# Reshaping an antibody against a potassium transport protein

A lone tryptophan sits in a loop near the end of the target chain, just past a strand lined with nonpolar side chains. The target is the NAD-binding component of a K+ transport system from Desulfobacter postgatei, possibly just one domain of it. Every structure and outcome here is computed, and none rests on a binding measurement.

Target sequence: MKQFLIVGLGNFGFHLATHLYGKGHDVMAIDKSPVLVQSIKDLVTQAVIADATDGAALKELGVKNVDTAVFCSDRKKGWTH

Starting antibody Fv: VH: QVQLVQSGAEVKKPGSSVKVSCKASGGSINDLAISWVRQAPGQGLEWMGWIDPVLDILNYAQKFQGRVIITADESSNTAYMELNSLKSEDTAVYYCAKLRVIIYADEDPSYLLRIPIWGQGTMVTVSS VL: DIVLTQTPLSLPVSLGDQASISCRSSQSLLYRDGNNYLHWYLQKPGQSPKLLIYKASNRASGVPDRFSGSGSGTDFTLKISRVEAEDLGVYFCSQSVHTPVGTFGAGTKLELK

Here is the predicted structure of the unmutated complex.
């Protein structure tokens, strides 16, 4: 089991987060949009409303030591699973 | 916690191949991002490549592209690094290592890596 | 290719001394997220390397507070406030900005006078 932090819950980030959770990994999903966080809350280990650019907010959540962090920008990544 | 145990020392002839194993305990190899790093006698560390089976990532350093094959086998819980066409310059200690990875998932992704856990190393000697 | 230049290559000390090791990068290691992706490892004699400092200034778990990292962009420093016998070995800096893998400096050997 691997611990993931997924930041940015657009189409790519949302699907990546739910896919990894469905595979049995611990997934924390973060977005500044309350609507997106609410939509994913039952599909990941934990969903949190936070600003990805705020290092103090990320530190406060205790996420500095996850195995893998994926930052999904507004630009789409052609990444496939 | 996760531990990485490597196969024993090997002596090889030039032109042959070596396959070093890296067995995980305390976790599944398929859940780990695994890097391979070598250290020639009296020299520094040299990053060879890395694999992440969950994210389907396989990256090689340009210097080793075409000579190195990095794999992970879930059934044996073991990662492998195979180095082909060995030369005396390939004499080194070879380490497997667990990565911590930060990915910026743009169209041209960025991978920001550090190595919190190292295997014990495997000495490979290439001599006539 | 990014080149990391460590100075000095050998640093003789007495126990209790302060030690300072430099790592200079040919390109900035300050990434667009505001972090410097420069890491420090210690390889004690006969052992595998171990992570000491990540992202320029953060101590890894279990690393004593006598170790500190500083710097930004291209110039980075590792300091040891009071050298102990267990600190002897080779210190490597490392980066992974803009490459499919990382690179390492050549190392600085911290050894007794």
């Amino acid at each position: 089991m691997k611990q993931f932090l997924i930041v940015g819950l657009g189409n790519f980030g949302f699907h990546l987060a739910t896919h990894l959770y469905g595979k049995g990994h611990d997934v924390m999903a973060i977005d500044k949009s309350p609507v997106l966080v609410q939509s994913i809350k039952d599909l990941v280990t934990q969903a949190v409303i936070a600003d990805a650019t705020d290092g103090a907010a990320l530190k406060e959540l205790g996420v500095k030591n996850v195995d893998t962090a994926v930052f999904c920008s507004d630009r789409k990544k052609g990444w496939t699973h | 916690q996760v531990q990485l145990v490597q196969s024993g020392a090997e002596v090889k002839k030039p032109g042959s191949s070596v396959k070093v194993s890296c067995k995980a305990s305390g976790g599944s190899i398929n859940d780990l991002a695994i890097s391979w790093v070598r250290q020639a006698p009296g020299q520094g560390l040299e990053w060879m490549g890395w694999i992440d089976p969950v994210l389907d990532i396989l990256n090689y350093a340009q210097k080793f592209q075409g000579r190195v094959i990095i794999t992970a086998d879930e059934s044996s819980n073991t990662a492998y690094m195979e180095l082909n066409s060995l030369k005396s310059e390939d004499t080194a200690v070879y380490y497997c290592a667990k990565l911590r990875v930060i990915i910026y998932a743009d169209e041209d992704p960025s991978y920001l890596l550090r190595i919190p856990i190292w295997g014990q190393g495997t000495m490979v000697t290439v001599s006539s | 290719d990014i080149v990391l230049t460590q100075t000095p290559l050998s640093l003789p000390v007495s126990l209790g001394d302060q030690a300072s090791i430099s790592c200079r990068s040919s390109q900035s290691l300050l990434y667009r997220d505001g972090n410097n992706y420069l890491h420090w490892y210690l390889q004690k004699p006969g052992q595998s390397p171990k992570l000491l400092i990540y992202k320029a200034s953060n101590r890894a778990s279990g690393v004593p507070d006598r170790f500190s990292g500083s710097g930004s962009g291209t110039d980075f420093t590792l300091k040891i406030s009071r050298v102990e016998a267990e600190d002897l070995g080779v210190y490597f800096c490392s980066q992974s900005v803009h490459t499919p893998v990382g690179t390492f400096g050549a190392g600085t050997k911290l050894e007794l006078k």

H: and L: mark the antibody's heavy and light chains, each numbered sequentially, and residues without a prefix belong to the target. At the start, CDR-H3 pairs its backbone with the target from Asp67 to Phe71 and reaches that tryptophan, Trp79. Each step is compared with the working design, the best so far.

## Step 1: H:Ser30, H:Ser31, H:Arg102

What follows from serine in place of both H:Asn30 and H:Asp31, and arginine in place of H:Ile102? In CDR-H1, the asparagine has no lasting contact, while the aspartate hydrogen-bonds to the Met1 backbone and leans on Lys2. The isoleucine, in CDR-H3, rests against Phe71.

The combination is computed to be strongly unfavorable. No reliable binding arrangement emerges, so the cause stays open.

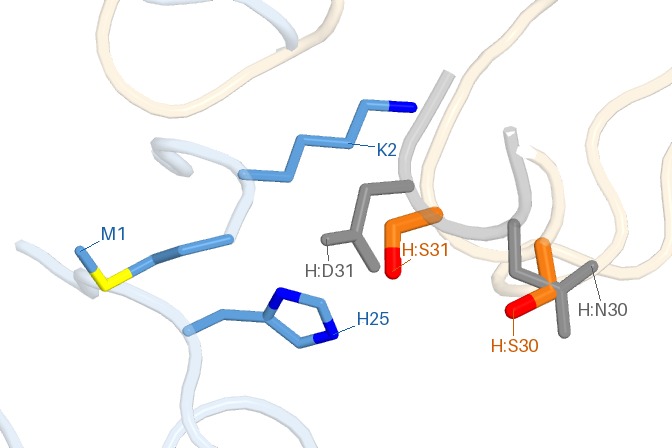
Serines in place of H:Asn30 and H:Asp31, overlaid on the earlier pose near Met1, Lys2 and His25, with old side chains gray, new ones orange and target residues blue. The close-ups each come from a single predicted structure, whose polar contacts are dashed; the text counts only contacts that most of the models share.

## Step 2: H:Gln99, H:Val103, L:Trp54

How does the design take glutamine in place of H:Leu99, valine in place of H:Ile103 and tryptophan in place of L:Tyr54? The leucine grazes Asp67 and the framework tyrosine grazes Lys64. The isoleucine makes backbone hydrogen bonds with Ala69 and Phe71 and lies against Val70.

These swaps are expected to hurt badly, leaving the docking uncertain. Shorter valine might cover Val70 less well.

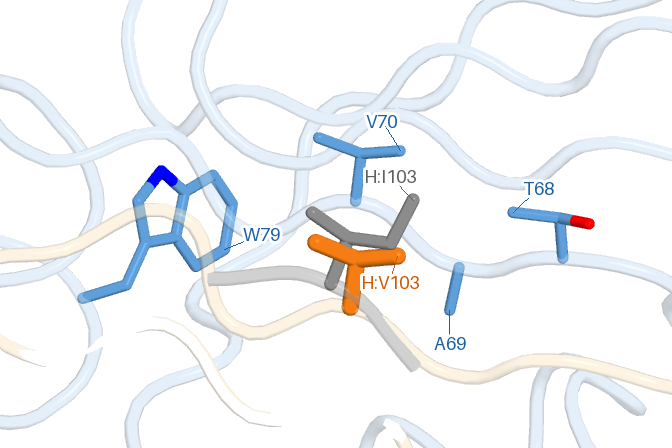
Valine in place of H:Ile103, with Ala69 and Val70.

## Step 3: H:Tyr100, H:Phe103, H:Leu109

What about tyrosine in place of H:Arg100, phenylalanine in place of H:Ile103 and leucine in place of H:Pro109? The arginine hydrogen-bonds to the backbone of Lys64 and Val66, the isoleucine covers Val70, and the proline stays off the target.

The result is computed to be very unfavorable, with no dependable placement. Tyrosine cannot reproduce arginine's several hydrogen-bond donors, which may contribute.

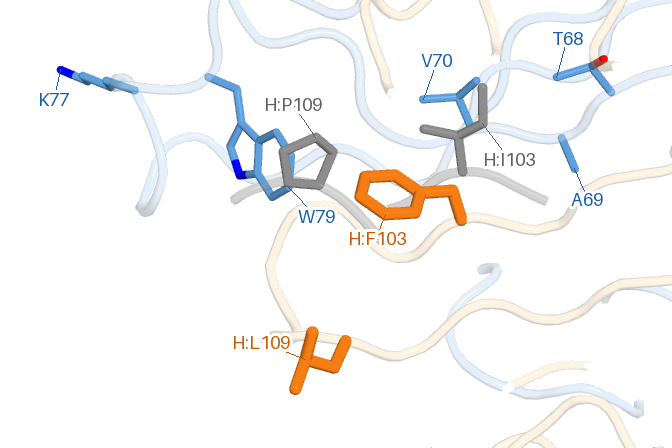
Phenylalanine in place of H:Ile103 and leucine in place of H:Pro109, with Val70, Lys77 and Trp79.

## Step 4: H:Met98, H:Met103, H:Leu109

Where does methionine in place of both H:Lys98 and H:Ile103 lead, with leucine in place of H:Pro109? The lysine forms a salt bridge with Asp67, the isoleucine pairs with the strand, and the proline has no partner.

This set is expected to hurt greatly, and the antibody finds no clear seat. Neutral methionine cannot keep the salt bridge, one plausible cost.

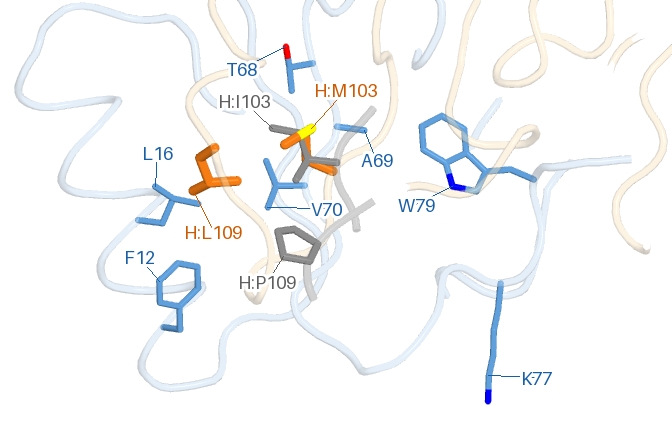
Methionine in place of H:Ile103 and leucine in place of H:Pro109, with Phe12, Leu16 and Val70.

## Step 5: H:Leu53, H:Thr102, H:Pro107

What comes of leucine in place of H:Pro53, threonine in place of H:Ile102 and proline in place of H:Glu107? Only the isoleucine has a steady contact, with Phe71.

The trio is computed to be highly unfavorable, and the complex is poorly defined. Threonine offers the ring less nonpolar surface, and removing one proline while adding another could reshape CDR-H2 and CDR-H3.

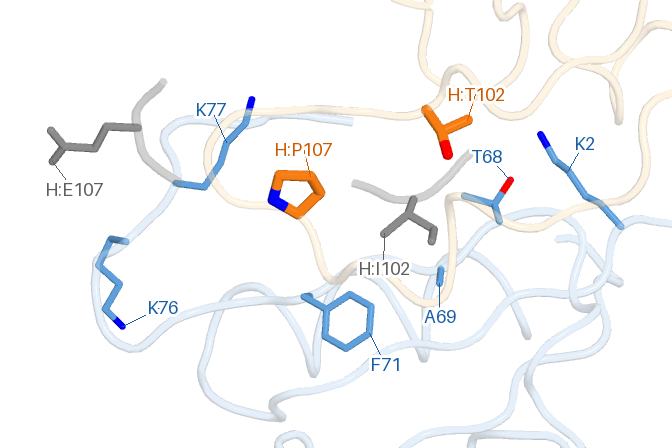
Threonine in place of H:Ile102 and proline in place of H:Glu107, overlaid on the earlier pose near Phe71 and Lys77.

## Step 6: H:Arg102, H:Met105, H:Val116

What happens with arginine in place of H:Ile102, methionine in place of H:Ala105 and valine in place of H:Pro116? The isoleucine touches Phe71. The alanine meets Phe12 and Trp79 and bonds to the Phe71 backbone, while the proline makes no lasting contact.

Together they are computed to be strongly favorable, and all three enter the working design. H:Arg102 lies across Ala69 and Phe71 and hydrogen-bonds to the backbone of Val66 and Asp67. H:Met105 keeps Phe12 and the Phe71 bond, trades Trp79 for Val70, and adds a backbone bond to Ser73. H:Val116 stays off the target.

Arginine's long stem can cover a ring while its tip reaches carbonyls, and flexible methionine suits a nonpolar patch. Both probably contribute, but the same arginine appears in step 1, so its company matters.

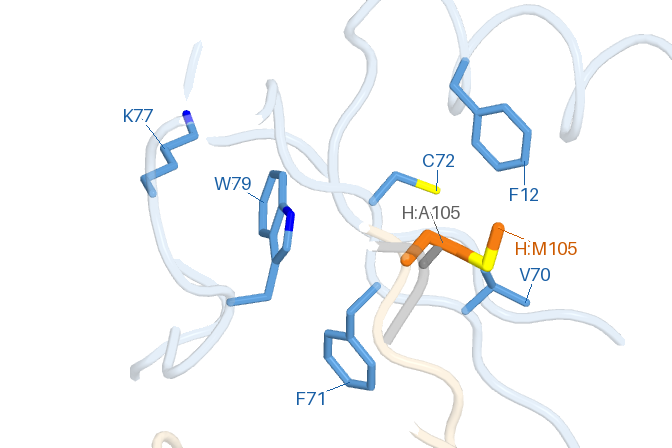
Methionine in place of H:Ala105, with Phe12, Val70 and Phe71.

## Step 7: H:Ser30, H:Ser31, H:Gln100

How does serine in place of both H:Asn30 and H:Asp31 fare alongside glutamine in place of H:Arg100? The asparagine now brushes Lys2, and the aspartate bonds to the Met1 and Lys2 backbone. The arginine bonds to the Lys64 backbone and rests on Asp67.

The change is expected to hurt considerably. Of the serines, only H:Ser31 touches the target, at Lys2, and H:Gln100 merely skims Asn65 through Asp67. H:Val54 leaves His25 and H:Arg102 loses both backbone bonds, suggesting that the two arginines work together.

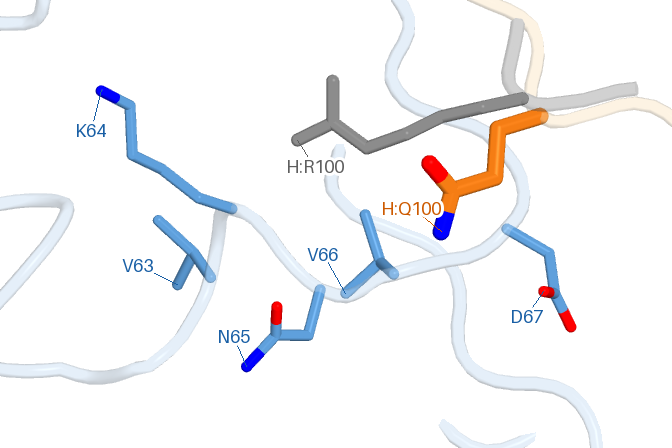
Glutamine in place of H:Arg100, with Lys64, Val66 and Asp67.

## Step 8: H:Ser30, H:Arg57, H:Gln100

What if serine in place of H:Asn30 and glutamine in place of H:Arg100 come with arginine in place of H:Ile57? The first two old residues meet Lys2 and the Lys64 region, respectively. The isoleucine, in CDR-H2, has no steady partner.

The outcome is computed to be unfavorable, though less severely. Neither H:Ser30 nor H:Arg57 engages the target, the glutamine makes only glancing contact, and H:Arg102 again loses its bonds. The repetition points toward the shorter, uncharged glutamine without isolating it.

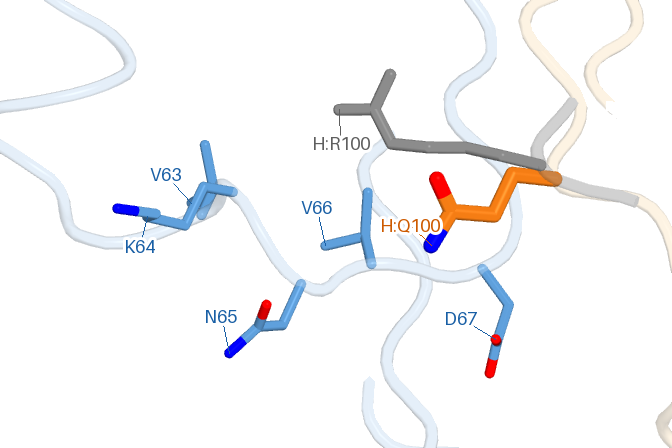
Glutamine in place of H:Arg100, beside the target stretch from Val63 to Asp67.

## Step 9: H:Leu33, H:Met55, H:Trp103

What is the effect of leucine in place of H:Ala33, methionine in place of H:Leu55 and tryptophan in place of H:Ile103? The old residues brush Lys2, press on Phe4 and cover Val70, respectively.

A large setback is expected: these swaps hurt enough that no trustworthy complex forms. With smaller and larger replacements alike faring poorly at H:103, isoleucine's shape may matter, though other swaps always accompany them.

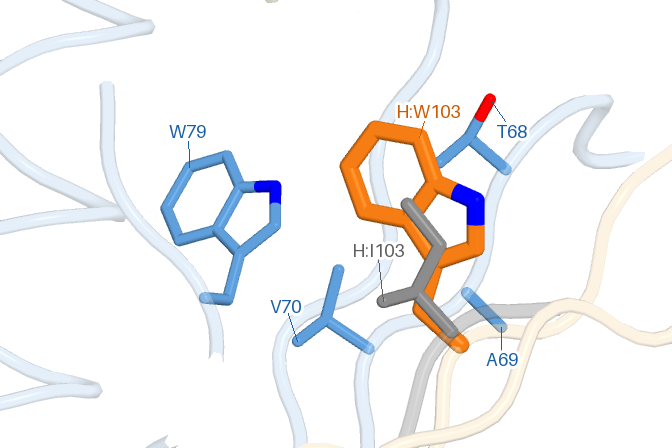
Tryptophan in place of H:Ile103, with Val70 and Trp79.

## Step 10: H:Tyr100, H:Lys101, L:Thr33

How about tyrosine in place of H:Arg100, lysine in place of H:Val101 and threonine in place of L:Asp33? The arginine holds the Lys64 backbone, the valine pairs its backbone with Asp67 and Ala69, and the CDR-L1 aspartate is free.

This variant is computed to be very unfavorable, its position unresolved. Lysine could make the same backbone bonds, but valine's branched shape better supports an extended strand.

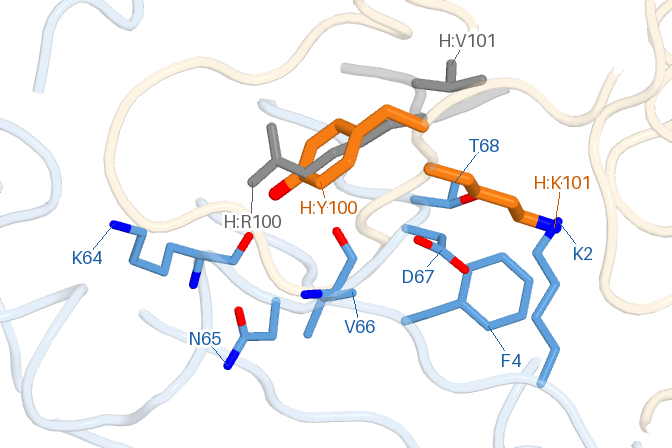
Tyrosine in place of H:Arg100 and lysine in place of H:Val101, overlaid on the earlier pose near Lys64, Asp67 and Thr68.

## Step 11: H:Asn32, H:Lys33, L:Pro32

What results from asparagine in place of H:Leu32, lysine in place of H:Ala33 and proline in place of L:Arg32? Both heavy-chain residues graze Lys2, and the arginine has no regular contact.

The swaps are expected to hurt a great deal. H:Lys33 gains a hydrogen bond to Thr68, L:Pro32 brushes Thr80 and His81, and H:Asn32 sits clear. However, the antibody shifts, and H:Arg102 loses its backbone bonds and its hold on Ala69, which probably outweighs the gain.

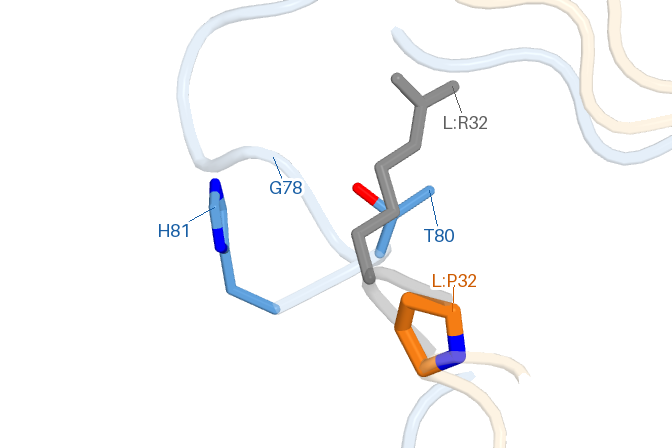
Proline in place of L:Arg32, with Thr80 and His81.

## Step 12: H:Phe31, H:Leu100, H:Gly102

How does the interface respond to phenylalanine in place of H:Asp31, leucine in place of H:Arg100 and glycine in place of H:Arg102? All three old residues hydrogen-bond to target backbone, the aspartate at Met1 and Lys2 and the arginines at Lys64, Val66 and Asp67.

The response is computed to be sharply unfavorable, with no credible docking. None of the replacements has a hydrogen-bonding side chain, a likely reason.

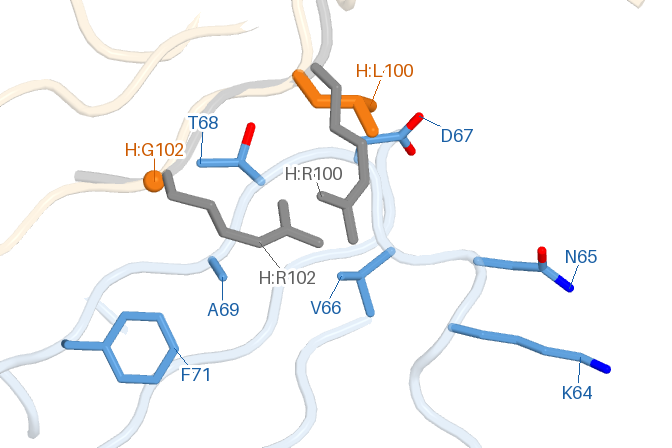
Leucine in place of H:Arg100 and glycine in place of H:Arg102, with Lys64, Asp67 and Phe71.

## Step 13: H:Ile54, H:Ser102, H:Ala105

What do isoleucine in place of H:Val54, serine in place of H:Arg102 and alanine in place of H:Met105 do? The valine touches Lys2, Phe4 and His25. The arginine spans Val66 to Phe71, and the methionine covers Phe12 and Val70.

They are expected to hurt substantially. H:Ile54 loses Lys2, H:Ser102 scarcely reaches Ala69 and Phe71, and H:Ala105 gives up Val70 and Ser73. H:Arg100 trades its Asp67 contact for a bond to Val66. The short side chains seem to leave the strand underfilled.

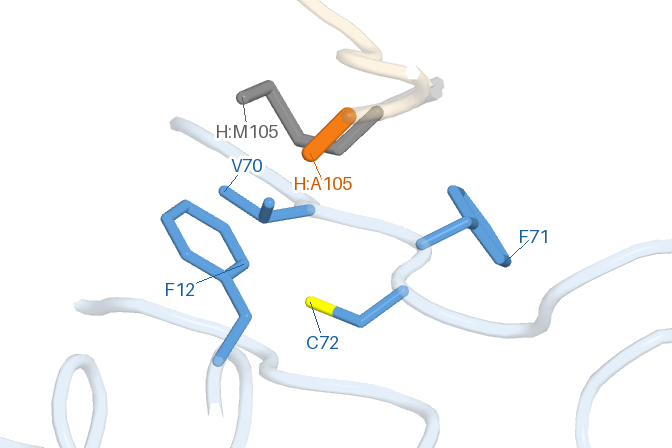
Alanine in place of H:Met105, with Phe12 and Val70.

## Step 14: H:Glu33, H:Gln101, L:Tyr33

Where do glutamate in place of H:Ala33, glutamine in place of H:Val101 and tyrosine in place of L:Asp33 leave the design? The alanine skims Lys2, the valine pairs with Asp67 and Ala69, and the aspartate is unengaged.

The set is computed to be markedly unfavorable and yields no settled complex. As in step 10, losing valine may weaken the strand pairing, though L:33 changes both times too.

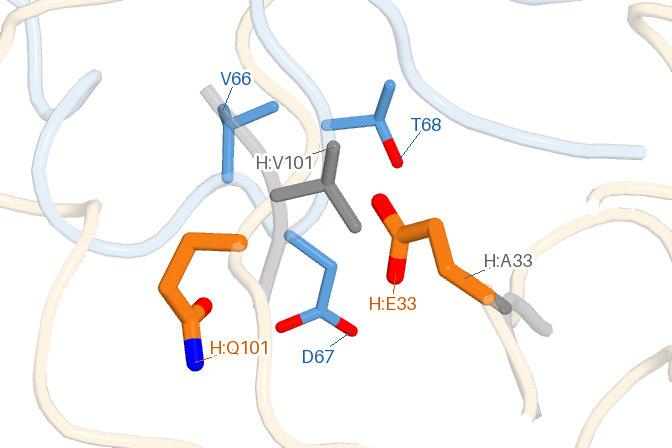
Glutamate in place of H:Ala33 and glutamine in place of H:Val101, overlaid on the earlier pose near Asp67 and Thr68.

## Step 15: H:Gly33, H:Tyr55, H:Tyr102

What about glycine in place of H:Ala33, with tyrosine in place of both H:Leu55 and H:Arg102? The alanine lies near Lys2, the leucine on Phe4, and the arginine over Phe71 with its tip at Val66 and Asp67.

Expect this to hurt severely, as the antibody's placement becomes doubtful. Tyrosine might cover Phe71, but would struggle to supply both backbone bonds.

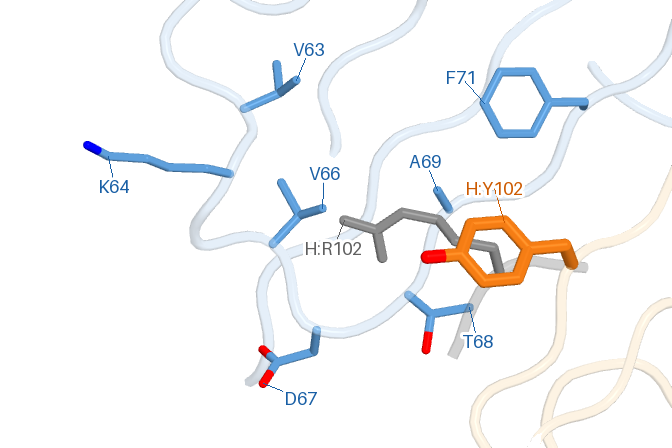
Tyrosine in place of H:Arg102, with Val66, Asp67 and Phe71.

## Step 16: H:Tyr100, H:Asp102, H:Leu105

What follows from tyrosine in place of H:Arg100, aspartate in place of H:Arg102 and leucine in place of H:Met105? The arginines grip the backbone between Lys64 and Asp67, and the methionine meets Phe12 and Val70.

The prediction is heavily unfavorable, without a reliable arrangement. Aspartate brings negative charge toward carbonyls and Asp67, a probable mismatch. Leucine's own effect cannot be separated out.

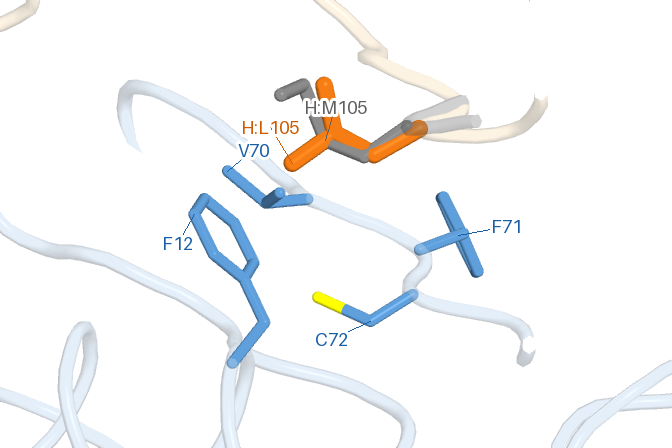
Leucine in place of H:Met105, with Phe12 and Val70.

## Step 17: H:Ser31, H:Arg57, H:Ser109

How does the design fare with serine in place of H:Asp31, arginine in place of H:Ile57 and serine in place of H:Pro109? Only the aspartate holds the target, at Met1 and Lys2.

These swaps are expected to help, and all three join the working design. The antibody shifts, and H:Ser31 hydrogen-bonds to Gln3 and His25 while resting against Phe4. H:Pro53 also reaches Phe4, and H:Val54 leaves His25 for Leu16 and Val70, though H:Arg100 slips off Asp67.

The small serine may let CDR-H2 settle onto nonpolar surface. Yet it also appears in steps 1 and 7, and H:Arg57 and H:Ser109, neither in steady contact, could act indirectly.

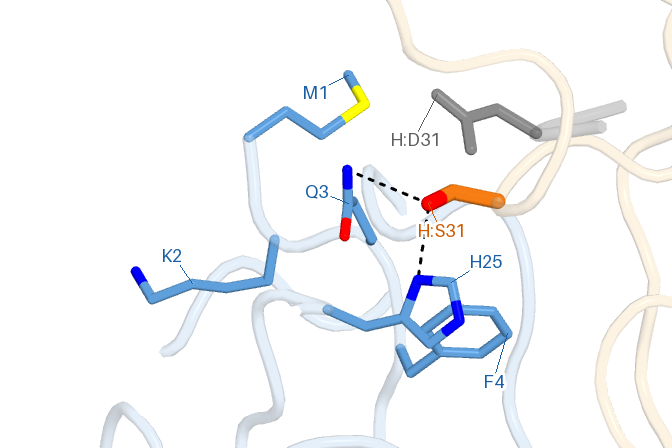
Serine in place of H:Asp31, with Gln3, Phe4 and His25.

## Step 18: H:Leu102, H:Gln105, H:Arg112

What comes of leucine in place of H:Arg102, glutamine in place of H:Met105 and arginine in place of H:Leu112? H:Arg102 now bonds to the backbone of Val63, Val66 and Asp67 and lies against Ala69, Phe71 and His81. The methionine covers Phe12 and Val70, and H:Leu112 is off the target.

The combination is computed to be unfavorable. H:Leu102 makes only light contact, H:Gln105 keeps Phe12 but exchanges Val70 for Cys72, and H:Arg112 finds no partner. H:Arg100 gains a bond to Val66, apparently too little to offset the losses.

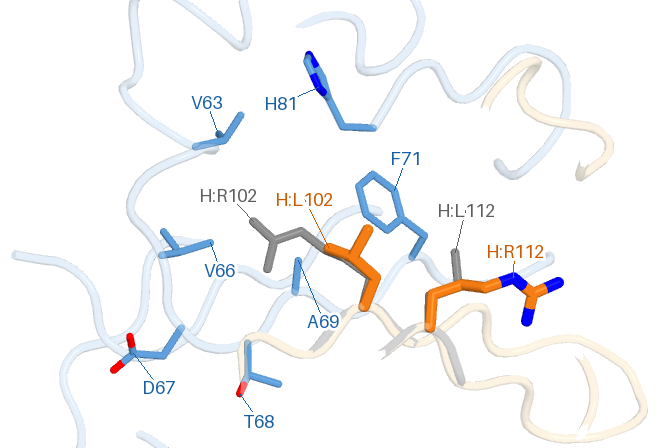
Leucine in place of H:Arg102 and arginine in place of H:Leu112, with Val66, Asp67 and Phe71.

## The resulting design

The best design comes from step 17 and carries H:Ser31, H:Arg57, H:Arg102, H:Met105, H:Ser109 and H:Val116. It is computed to be far more favorable than the start, with a confidently predicted interface.

Final sequence: VH: QVQLVQSGAEVKKPGSSVKVSCKASGGSINSLAISWVRQAPGQGLEWMGWIDPVLDRLNYAQKFQGRVIITADESSNTAYMELNSLKSEDTAVYYCAKLRVRIYMDEDSSYLLRIVIWGQGTMVTVSS VL: DIVLTQTPLSLPVSLGDQASISCRSSQSLLYRDGNNYLHWYLQKPGQSPKLLIYKASNRASGVPDRFSGSGSGTDFTLKISRVEAEDLGVYFCSQSVHTPVGTFGAGTKLELK

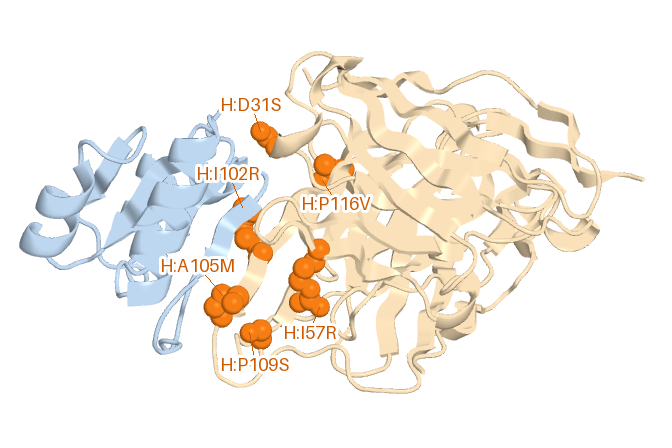
The final complex, with the target pale blue, the antibody pale orange and the changed side chains as orange spheres.

## What this target wants

The predictions favor a CDR-H3 that pairs with the target backbone from Asp67 to Phe71, through branched, nonpolar H:Val101 and H:Ile103 and then H:Met105, whose long side chain covers Phe12 and Val70. H:Tyr104 adds a ring against Phe71, Trp79 and His81.

Around Val63 to Asp67, they favor long, positive side chains: H:Lys98 for the salt bridge, and H:Arg100 and H:Arg102 for backbone carbonyls. Near Phe4, the preferred design uses small, polar H:Ser31 and compact, nonpolar H:Pro53 and H:Val54. At the edges, H:Asp56 pairs with Lys23 and L:Asp33 bonds to His81.

The predictions discourage neutral or acidic replacements for the two arginines, replacing H:Val101 or H:Ile103, and gaining peripheral contacts at the expense of H:Arg102. Because swaps always come in groups, these preferences are inferences about each position.